# Mutating a minibinder against an Actinomycetota peptidase

The binder covers a surface built mostly from loops and helices, where hydrophobic patches lie among polar and charged side chains. That surface belongs to the target, a peptidase from Actinomycetota.

Target sequence: MIAITGAGEYLDTIRPYDKVLLDKLDQEPYVLSFPTAAGLESEERIQYWLNLADEHFDKLGVQHKSIKALNVTDYDKPETIAEIEKANFIYFSGGNPNHLYETLSNSLALEKILAIHNNGGILAGCSAGAMIMGEKMNKGKGFGFFKNSMVLPHWNEVLYKAILTSSKQIHKSKYKILGLEMNTYLVLNGDKLEIIGDQQVHIMHKKDEQSFKNGDILELSVLDF

Starting minibinder, 94 residues: MAERLRDQLRFILWFFEDDDDFEEILRRALRALIKVFRAAAGDDDEDEEEDEELVERLLRLVFREMPENAGASESLRNFITAEAVMDFLEERFR

This is the structural model for those sequences.
Amino acid sequence: MIAITGAGEYLDTIRPYDKVLLDKLDQEPYVLSFPTAAGLESEERIQYWLNLADEHFDKLGVQHKSIKALNVTDYDKPETIAEIEKANFIYFSGGNPNHLYETLSNSLALEKILAIHNNGGILAGCSAGAMIMGEKMNKGKGFGFFKNSMVLPHWNEVLYKAILTSSKQIHKSKYKILGLEMNTYLVLNGDKLEIIGDQQVHIMHKKDEQSFKNGDILELSVLDF
Amino acid sequence: MAERLRDQLRFILWFFEDDDDFEEILRRALRALIKVFRAAAGDDDEDEEEDEELVERLLRLVFREMPENAGASESLRNFITAEAVMDFLEERFR
Repeated sequence: MIAITGAGEYLDTIRPYDKVLLDKLDQEPYVLSFPTAAGLESEERIQYWLNLADEHFDKLGVQHKSIKALNVTDYDKPETIAEIEKANFIYFSGGNPNHLYETLSNSLALEKILAIHNNGGILAGCSAGAMIMGEKMNKGKGFGFFKNSMVLPHWNEVLYKAILTSSKQIHKSKYKILGLEMNTYLVLNGDKLEIIGDQQVHIMHKKDEQSFKNGDILELSVLDF
Repeated sequence: MAERLRDQLRFILWFFEDDDDFEEILRRALRALIKVFRAAAGDDDEDEEEDEELVERLLRLVFREMPENAGASESLRNFITAEAVMDFLEERFR
């Protein structure tokens, strides 16, 4: 499964929906949290993400580890790869989506990370961690789990709402726009999309917009042109 | 709240900086940001002329910071720019 959301990673408000995701696992959860998208930020910001993830998954009562992997060299460490091989749930937090995508794409760990999804585990991402799961980002490509799509986080947040109607990249994009609100997952499982959260997910193409809420289930073919 | 506003601004800078309409997009975002700070400070006086003056000052700040940090990574440049905007508004609405 691939689970993406617009904002709210590791906060009290998203925790019930992370529990829903964890309850989908067939085996005992082992969660790895990666602040890689923040890897070009200050040490204080990186430590903030590590601590916030640890507190969050402690409150969920699962086995977990936050891993300070900021670049390719960190991901290529044998101990990091060994942790990834044990995990059935990976969480990518926010920051720079290009740095996150490029780091993962150039790492030895990439194949093992992607294998988690193929083996019935979960790859989860919020903000930058969500954007890398689309086919296209504004600057480069993503992993393409959500075909024909560009993922936009922070949907309907105050600054984003102010600019929505004037954005050429949104209204004239050839890609389907996946607008993700806070605390709300779009979950890819096989040929199904499921909405889990307390707000909405939006699918926009040209001037068409469809909005979806908790409990809605879609065919993956809604992403077809 | 301030951290989430900074992160939204970083996203806008990153996503739209190459858009033909970037300046207009940025103006809309900055107006919204000023209104949030004004409301949080309990400033009952909406002052459209002051707000537009603040927008122009913030635009000059953004367009100065982005070229001057062109040698830094895009991530670092946008972080510095967003922090500078937030610092300016925190001082104005202290």

All structures and outcomes here are computed, and none is confirmed by experiment. Each trial mutates the running best, initially the starting design.

## Trial 1: D7E+F16Y

Problem: If the binder carried D7E+F16Y, would its predicted binding get stronger?

Solution: Yes, it would. In binder helix 1, the longer Glu7 forms a salt bridge with target Arg45, which Asp7 hardly reaches. Tyr16 keeps phenylalanine's contacts with target Ile163 and Ser167, adds Gln169, and hydrogen-bonds to Tyr160 and Ser167. This trial alone cannot apportion the credit. Both mutations carry forward.

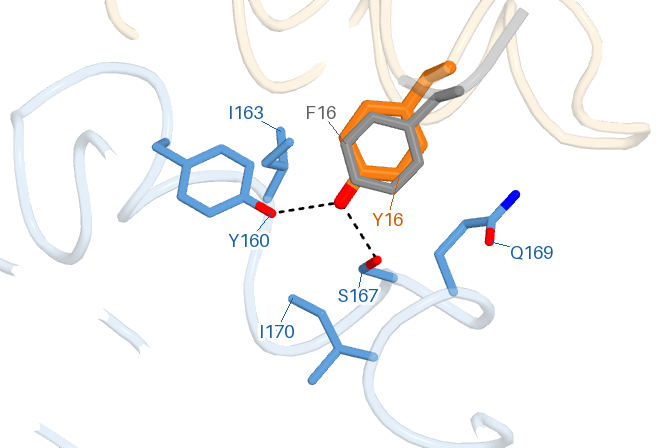
F16Y beside target Tyr160, Ile163 and Ser167, with the old side chain gray, the new one orange and target residues blue. The close-ups each come from a single predicted structure, whose polar contacts are dashed; the text counts only contacts that most of the models share.

## Trial 2: F11W

Problem: Does F11W strengthen predicted binding?

Solution: No, it weakens it. In binder helix 1, Phe11 nestles against target Met131, Pro153, His154 and Tyr160. Tryptophan gains Leu152 but loses Met131 and Tyr160, while binder Gln8 loses its hydrogen bonds to the target backbone. The larger ring may displace its neighbors. Phe11 stays.

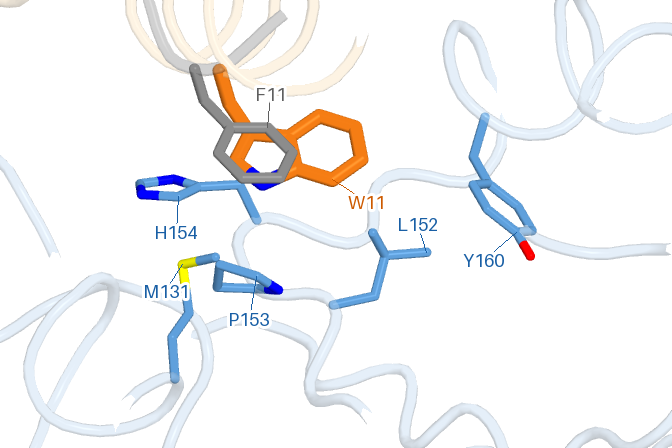
F11W among target Met131, Leu152, Pro153, His154 and Tyr160.

## Trial 3: E7D

Problem: Does the E7D variant lose or gain predicted affinity relative to the running best?

Solution: Neither, it stays about the same. Shortening binder residue 7 removes the salt bridge with target Arg45 and leaves only a glancing contact with His154. Since this reversal costs so little, F16Y probably explains the first trial's gain. Glu7 is retained.

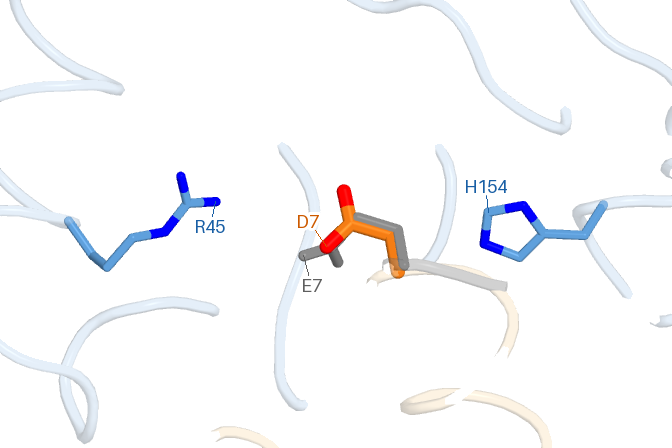
E7D near target Arg45 and His154.

## Trial 4: R10W+I25W

Problem: With R10W+I25W, would modelled binding get stronger?

Solution: No, it would weaken instead. In binder helix 1, Trp10 trades a salt bridge with target Glu41 for contact with Gly95, Asn96 and Pro97. In binder helix 2, Trp25 keeps target Ile163 and exchanges Ser166 for Ser167. Either bulky ring could be responsible, and neither is kept.

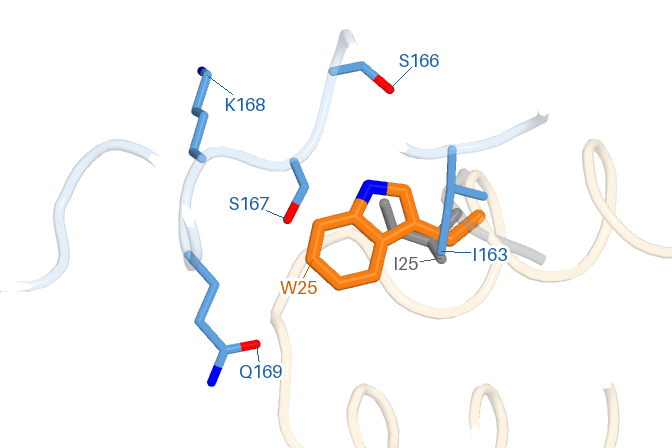
I25W beside target Ile163, Ser166 and Ser167.

## Trial 5: Q8Y

Problem: Is Q8Y expected to strengthen binding?

Solution: No, binding is expected to weaken. Gln8, in binder helix 1, hydrogen-bonds to target Glu157 and the backbone of Val158 and Leu159. Tyrosine holds on only to Leu159. A slim amide that both donates and accepts hydrogen bonds seems better suited to this exposed backbone. Gln8 stays.

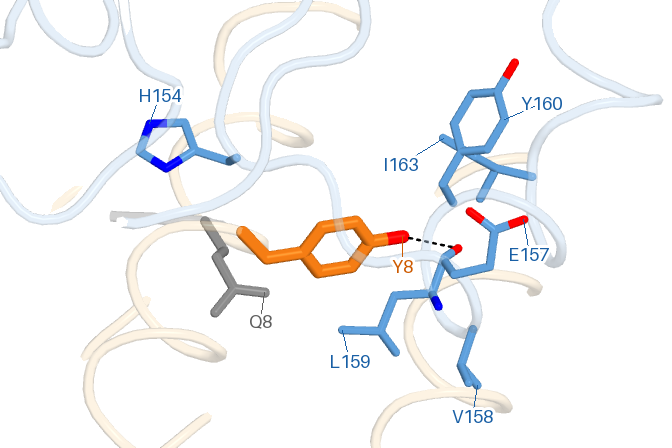
Q8Y near target Glu157, Val158 and Leu159.

## Trial 6: F79E

Problem: Does F79E lower or raise computed affinity?

Solution: It raises it. In binder helix 4, Phe79 leans against target Arg45. Glutamate preserves that contact and adds hydrogen bonds to the side chain and backbone of Ser42. These plausibly outweigh the cost of approaching the target's negatively charged Glu41. F79E carries forward.

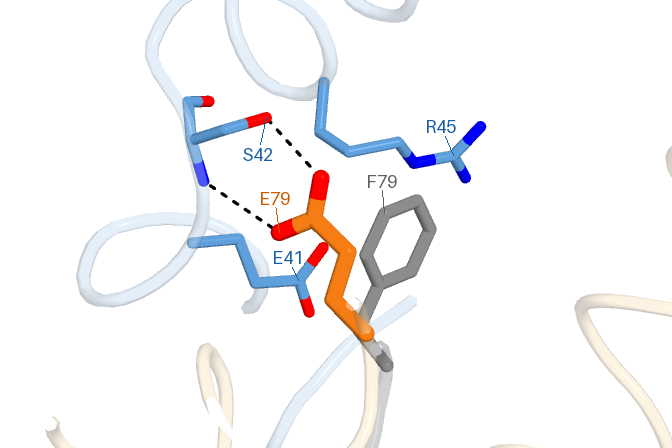
F79E beside target Glu41, Ser42 and Arg45.

## Trial 7: R10Q

Problem: If the binder carried R10Q, would predicted binding get stronger?

Solution: Yes, it would get stronger. Binder Arg10 forms a salt bridge with target Glu41 but also sits near the positive Arg45. Glutamine hydrogen-bonds to Glu41 without bringing a charge, which likely relieves repulsion while preserving a polar partnership. R10Q joins the running best.

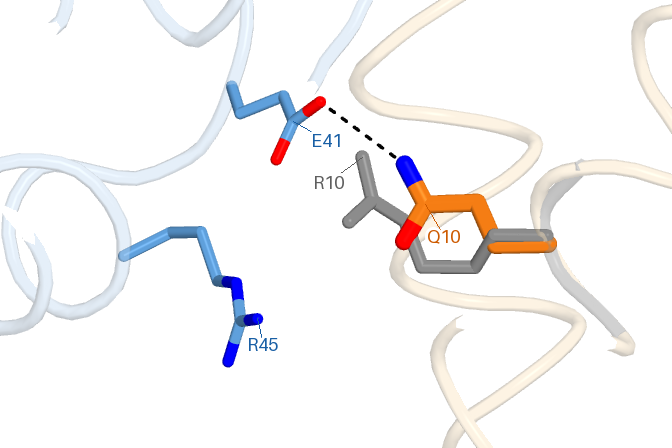
R10Q near target Glu41 and Arg45.

## Trial 8: E3A+V36L

Problem: Does E3A+V36L strengthen modelled binding?

Solution: No, it weakens it greatly. In binder helix 1, Ala3 gives up glutamate's salt bridge with target Arg45 and its contact with Tyr48. In binder helix 2, Leu36 touches target Val158, as valine does. Losing Glu3 is a plausible cause, but crowding by leucine cannot be excluded. Both mutations are dropped.

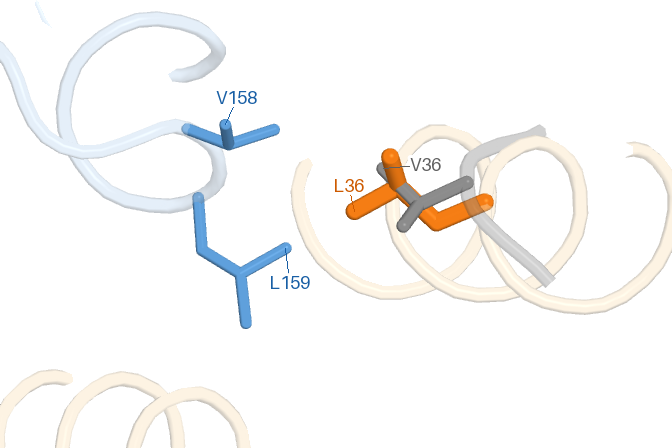
V36L beside target Val158 and Leu159.

## Trial 9: I25K

Problem: Is the I25K variant predicted to lose or gain affinity?

Solution: It is predicted to lose affinity. Binder Lys25 still reaches target Ile163 but leaves Ser166, and binder Tyr16 loses its hydrogen bond to target Ser167. A flexible, charged side chain may fit this partly hydrophobic spot poorly. The mutation is discarded.

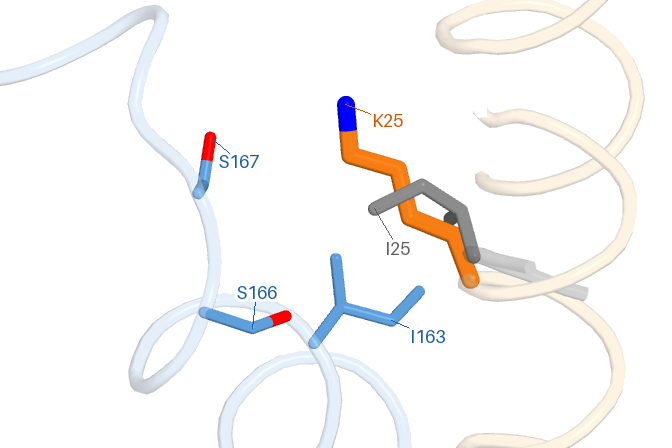
I25K near target Ile163, Ser166 and Ser167.

## Trial 10: W14N

Problem: Would W14N make computed binding stronger?

Solution: No, it would make it far weaker. Trp14, in binder helix 1, spreads across target Pro97, Met131, Asn138 and Lys139, with a backbone hydrogen bond to Lys139. Asparagine merely grazes Gly95 and Lys139, and is probably too small and polar to replace the broad ring. Trp14 stays.

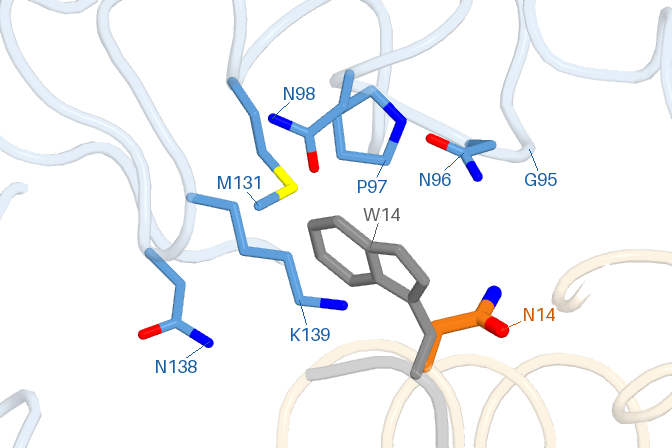
W14N among target Gly95, Pro97, Met131, Asn138 and Lys139.

## Trial 11: L33E+L76F

Problem: Does L33E+L76F strengthen predicted binding?

Solution: No, it weakens it sharply. Leu33, in binder helix 2, rests against target Leu159, whereas glutamate finds no lasting partner. In binder helix 4, Phe76 keeps leucine's contact with target Ser42 but loses Glu41. Placing charge by a hydrophobic patch may be costly, although the mutations are not tested separately. Neither is kept.

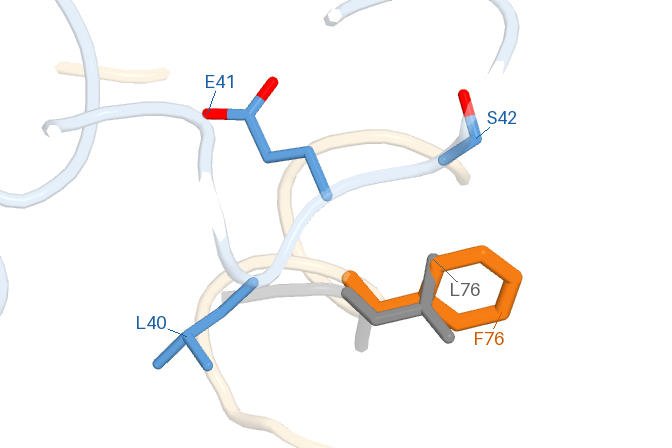
L76F beside target Leu40, Glu41 and Ser42.

## Trial 12: F15V+R28E

Problem: Does modelled affinity fall or rise with F15V+R28E?

Solution: It falls steeply. Phe15, in binder helix 1, contacts target Met131, Asn138, Leu152 and Gln169, while valine reaches only Asn138. In binder helix 2, Glu28 loses arginine's hydrogen bond to target Ser166. Removing the ring probably leaves a gap, but the charge reversal may contribute too. Both are discarded.

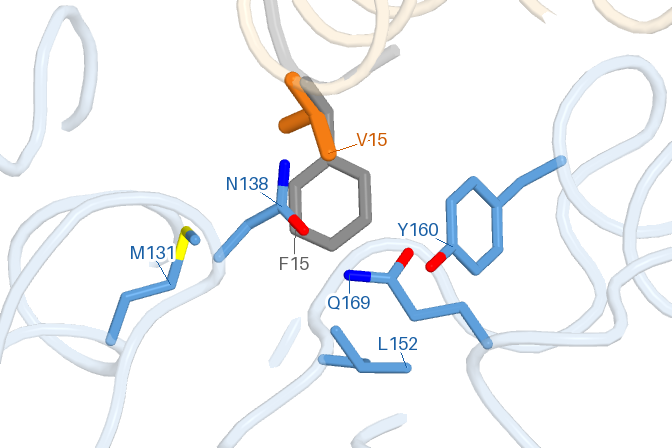
F15V among target Met131, Asn138, Leu152 and Gln169.

## Trial 13: S75F

Problem: If the binder carried S75F, would predicted binding get stronger?

Solution: No, it would become much weaker. Ser75, in binder helix 4, touches target Leu40 and hydrogen-bonds to Asn96. Phenylalanine instead lies against Glu41, Gly95 and Asn96, without that bond. These target loops appear to prefer a small polar group to a bulky ring. Ser75 stays.

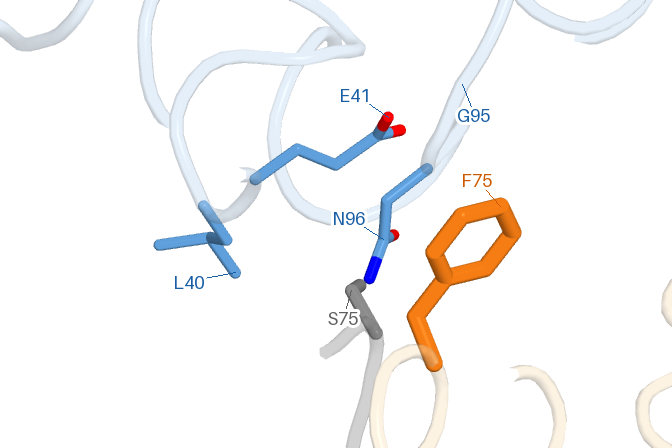
S75F near target Leu40, Glu41, Gly95 and Asn96.

## Trial 14: R28K

Problem: Does R28K strengthen computed binding?

Solution: No, it stays about the same. At binder position 28, lysine touches and hydrogen-bonds to target Ser166 just as arginine does, suggesting that either long, positive side chain can serve. The running best keeps Arg28.

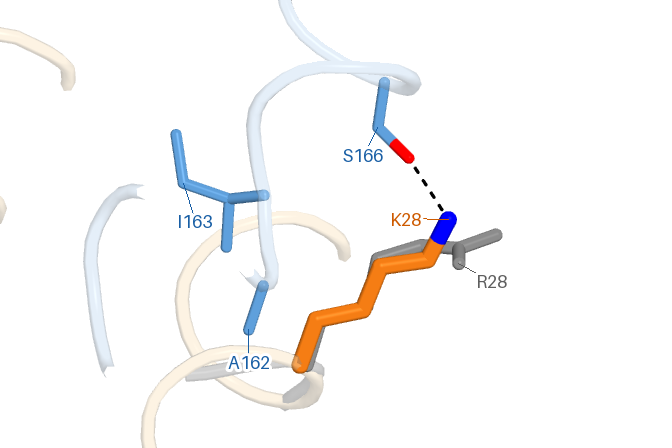
R28K beside target Ala162, Ile163 and Ser166.

## Trial 15: D21E

Problem: Does the D21E variant lose or gain predicted affinity?

Solution: It shows neither a clear gain nor a loss. Asp21, in a binder loop, touches target Lys168, while glutamate makes no persistent contact. That touch apparently contributes little here. Asp21 remains.

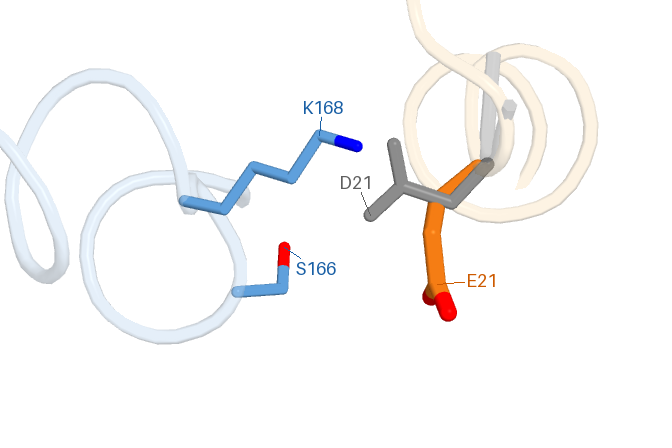
D21E near target Ser166 and Lys168.

## Trial 16: I25Y

Problem: With I25Y, would modelled binding get stronger?

Solution: Yes, it would. Binder Tyr25 retains isoleucine's contacts with target Ile163 and Ser166, adds Ser167, and hydrogen-bonds to the backbone of Ser166 and Lys168. Binder Asp21 also gains a salt bridge with target Lys168. The advantage likely comes from pairing a ring with a hydroxyl, since neither tryptophan nor lysine makes those backbone bonds. I25Y is kept.

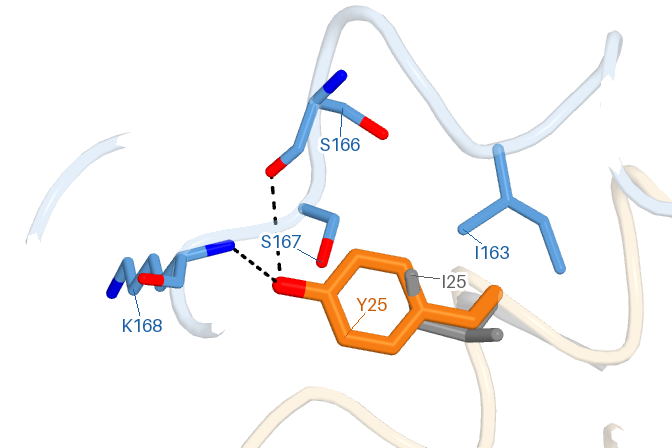
I25Y beside target Ile163, Ser166, Ser167 and Lys168.

## The resulting design

The best design overall carries D7E+R10Q+F16Y+I25Y+F79E. It is predicted to bind far better than the starting design, and its interface is modelled with confidence.

Final sequence: MAERLREQLQFILWFYEDDDDFEEYLRRALRALIKVFRAAAGDDDEDEEEDEELVERLLRLVFREMPENAGASESLRNEITAEAVMDFLEERFR

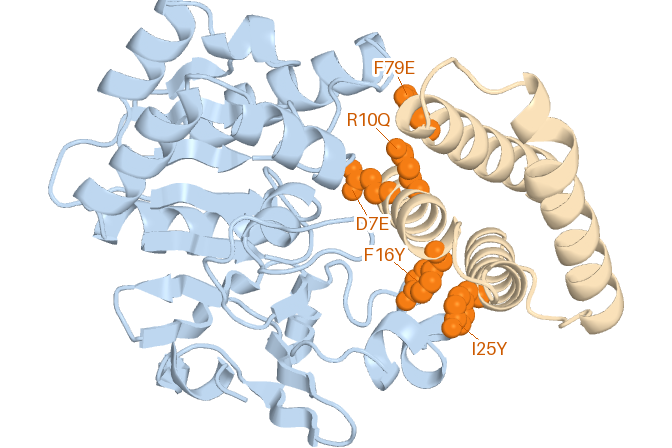
The whole final complex, with the target pale blue, the binder pale orange and side chains that differ from the start as orange spheres.

## What this target wants from a binder

The predictions favor an aromatic face on binder helix 1. Phe11, Trp14 and Phe15 gather around target Met131, while binder Tyr16 adds hydrogen bonds to target Tyr160 and Ser167. On binder helix 2, they favor tyrosine at 25 to reach the target backbone, and possibly a hydrophobic residue at 33 against target Leu159.

Around this core, they favor well-matched polar groups on the binder: glutamine at 8 and 10, a small serine at 75, and glutamate at 79 and perhaps 3, both near target Arg45. Binder positions 7, 21 and 28 tolerate the charge-preserving swaps tried.

The changes to avoid, according to the predictions, are extra bulk at binder positions 8, 11 and 75, a small polar replacement for Trp14, and lysine at 25. Shrinking Phe15 or charging Leu33 also looks risky, though that evidence comes only from paired mutations.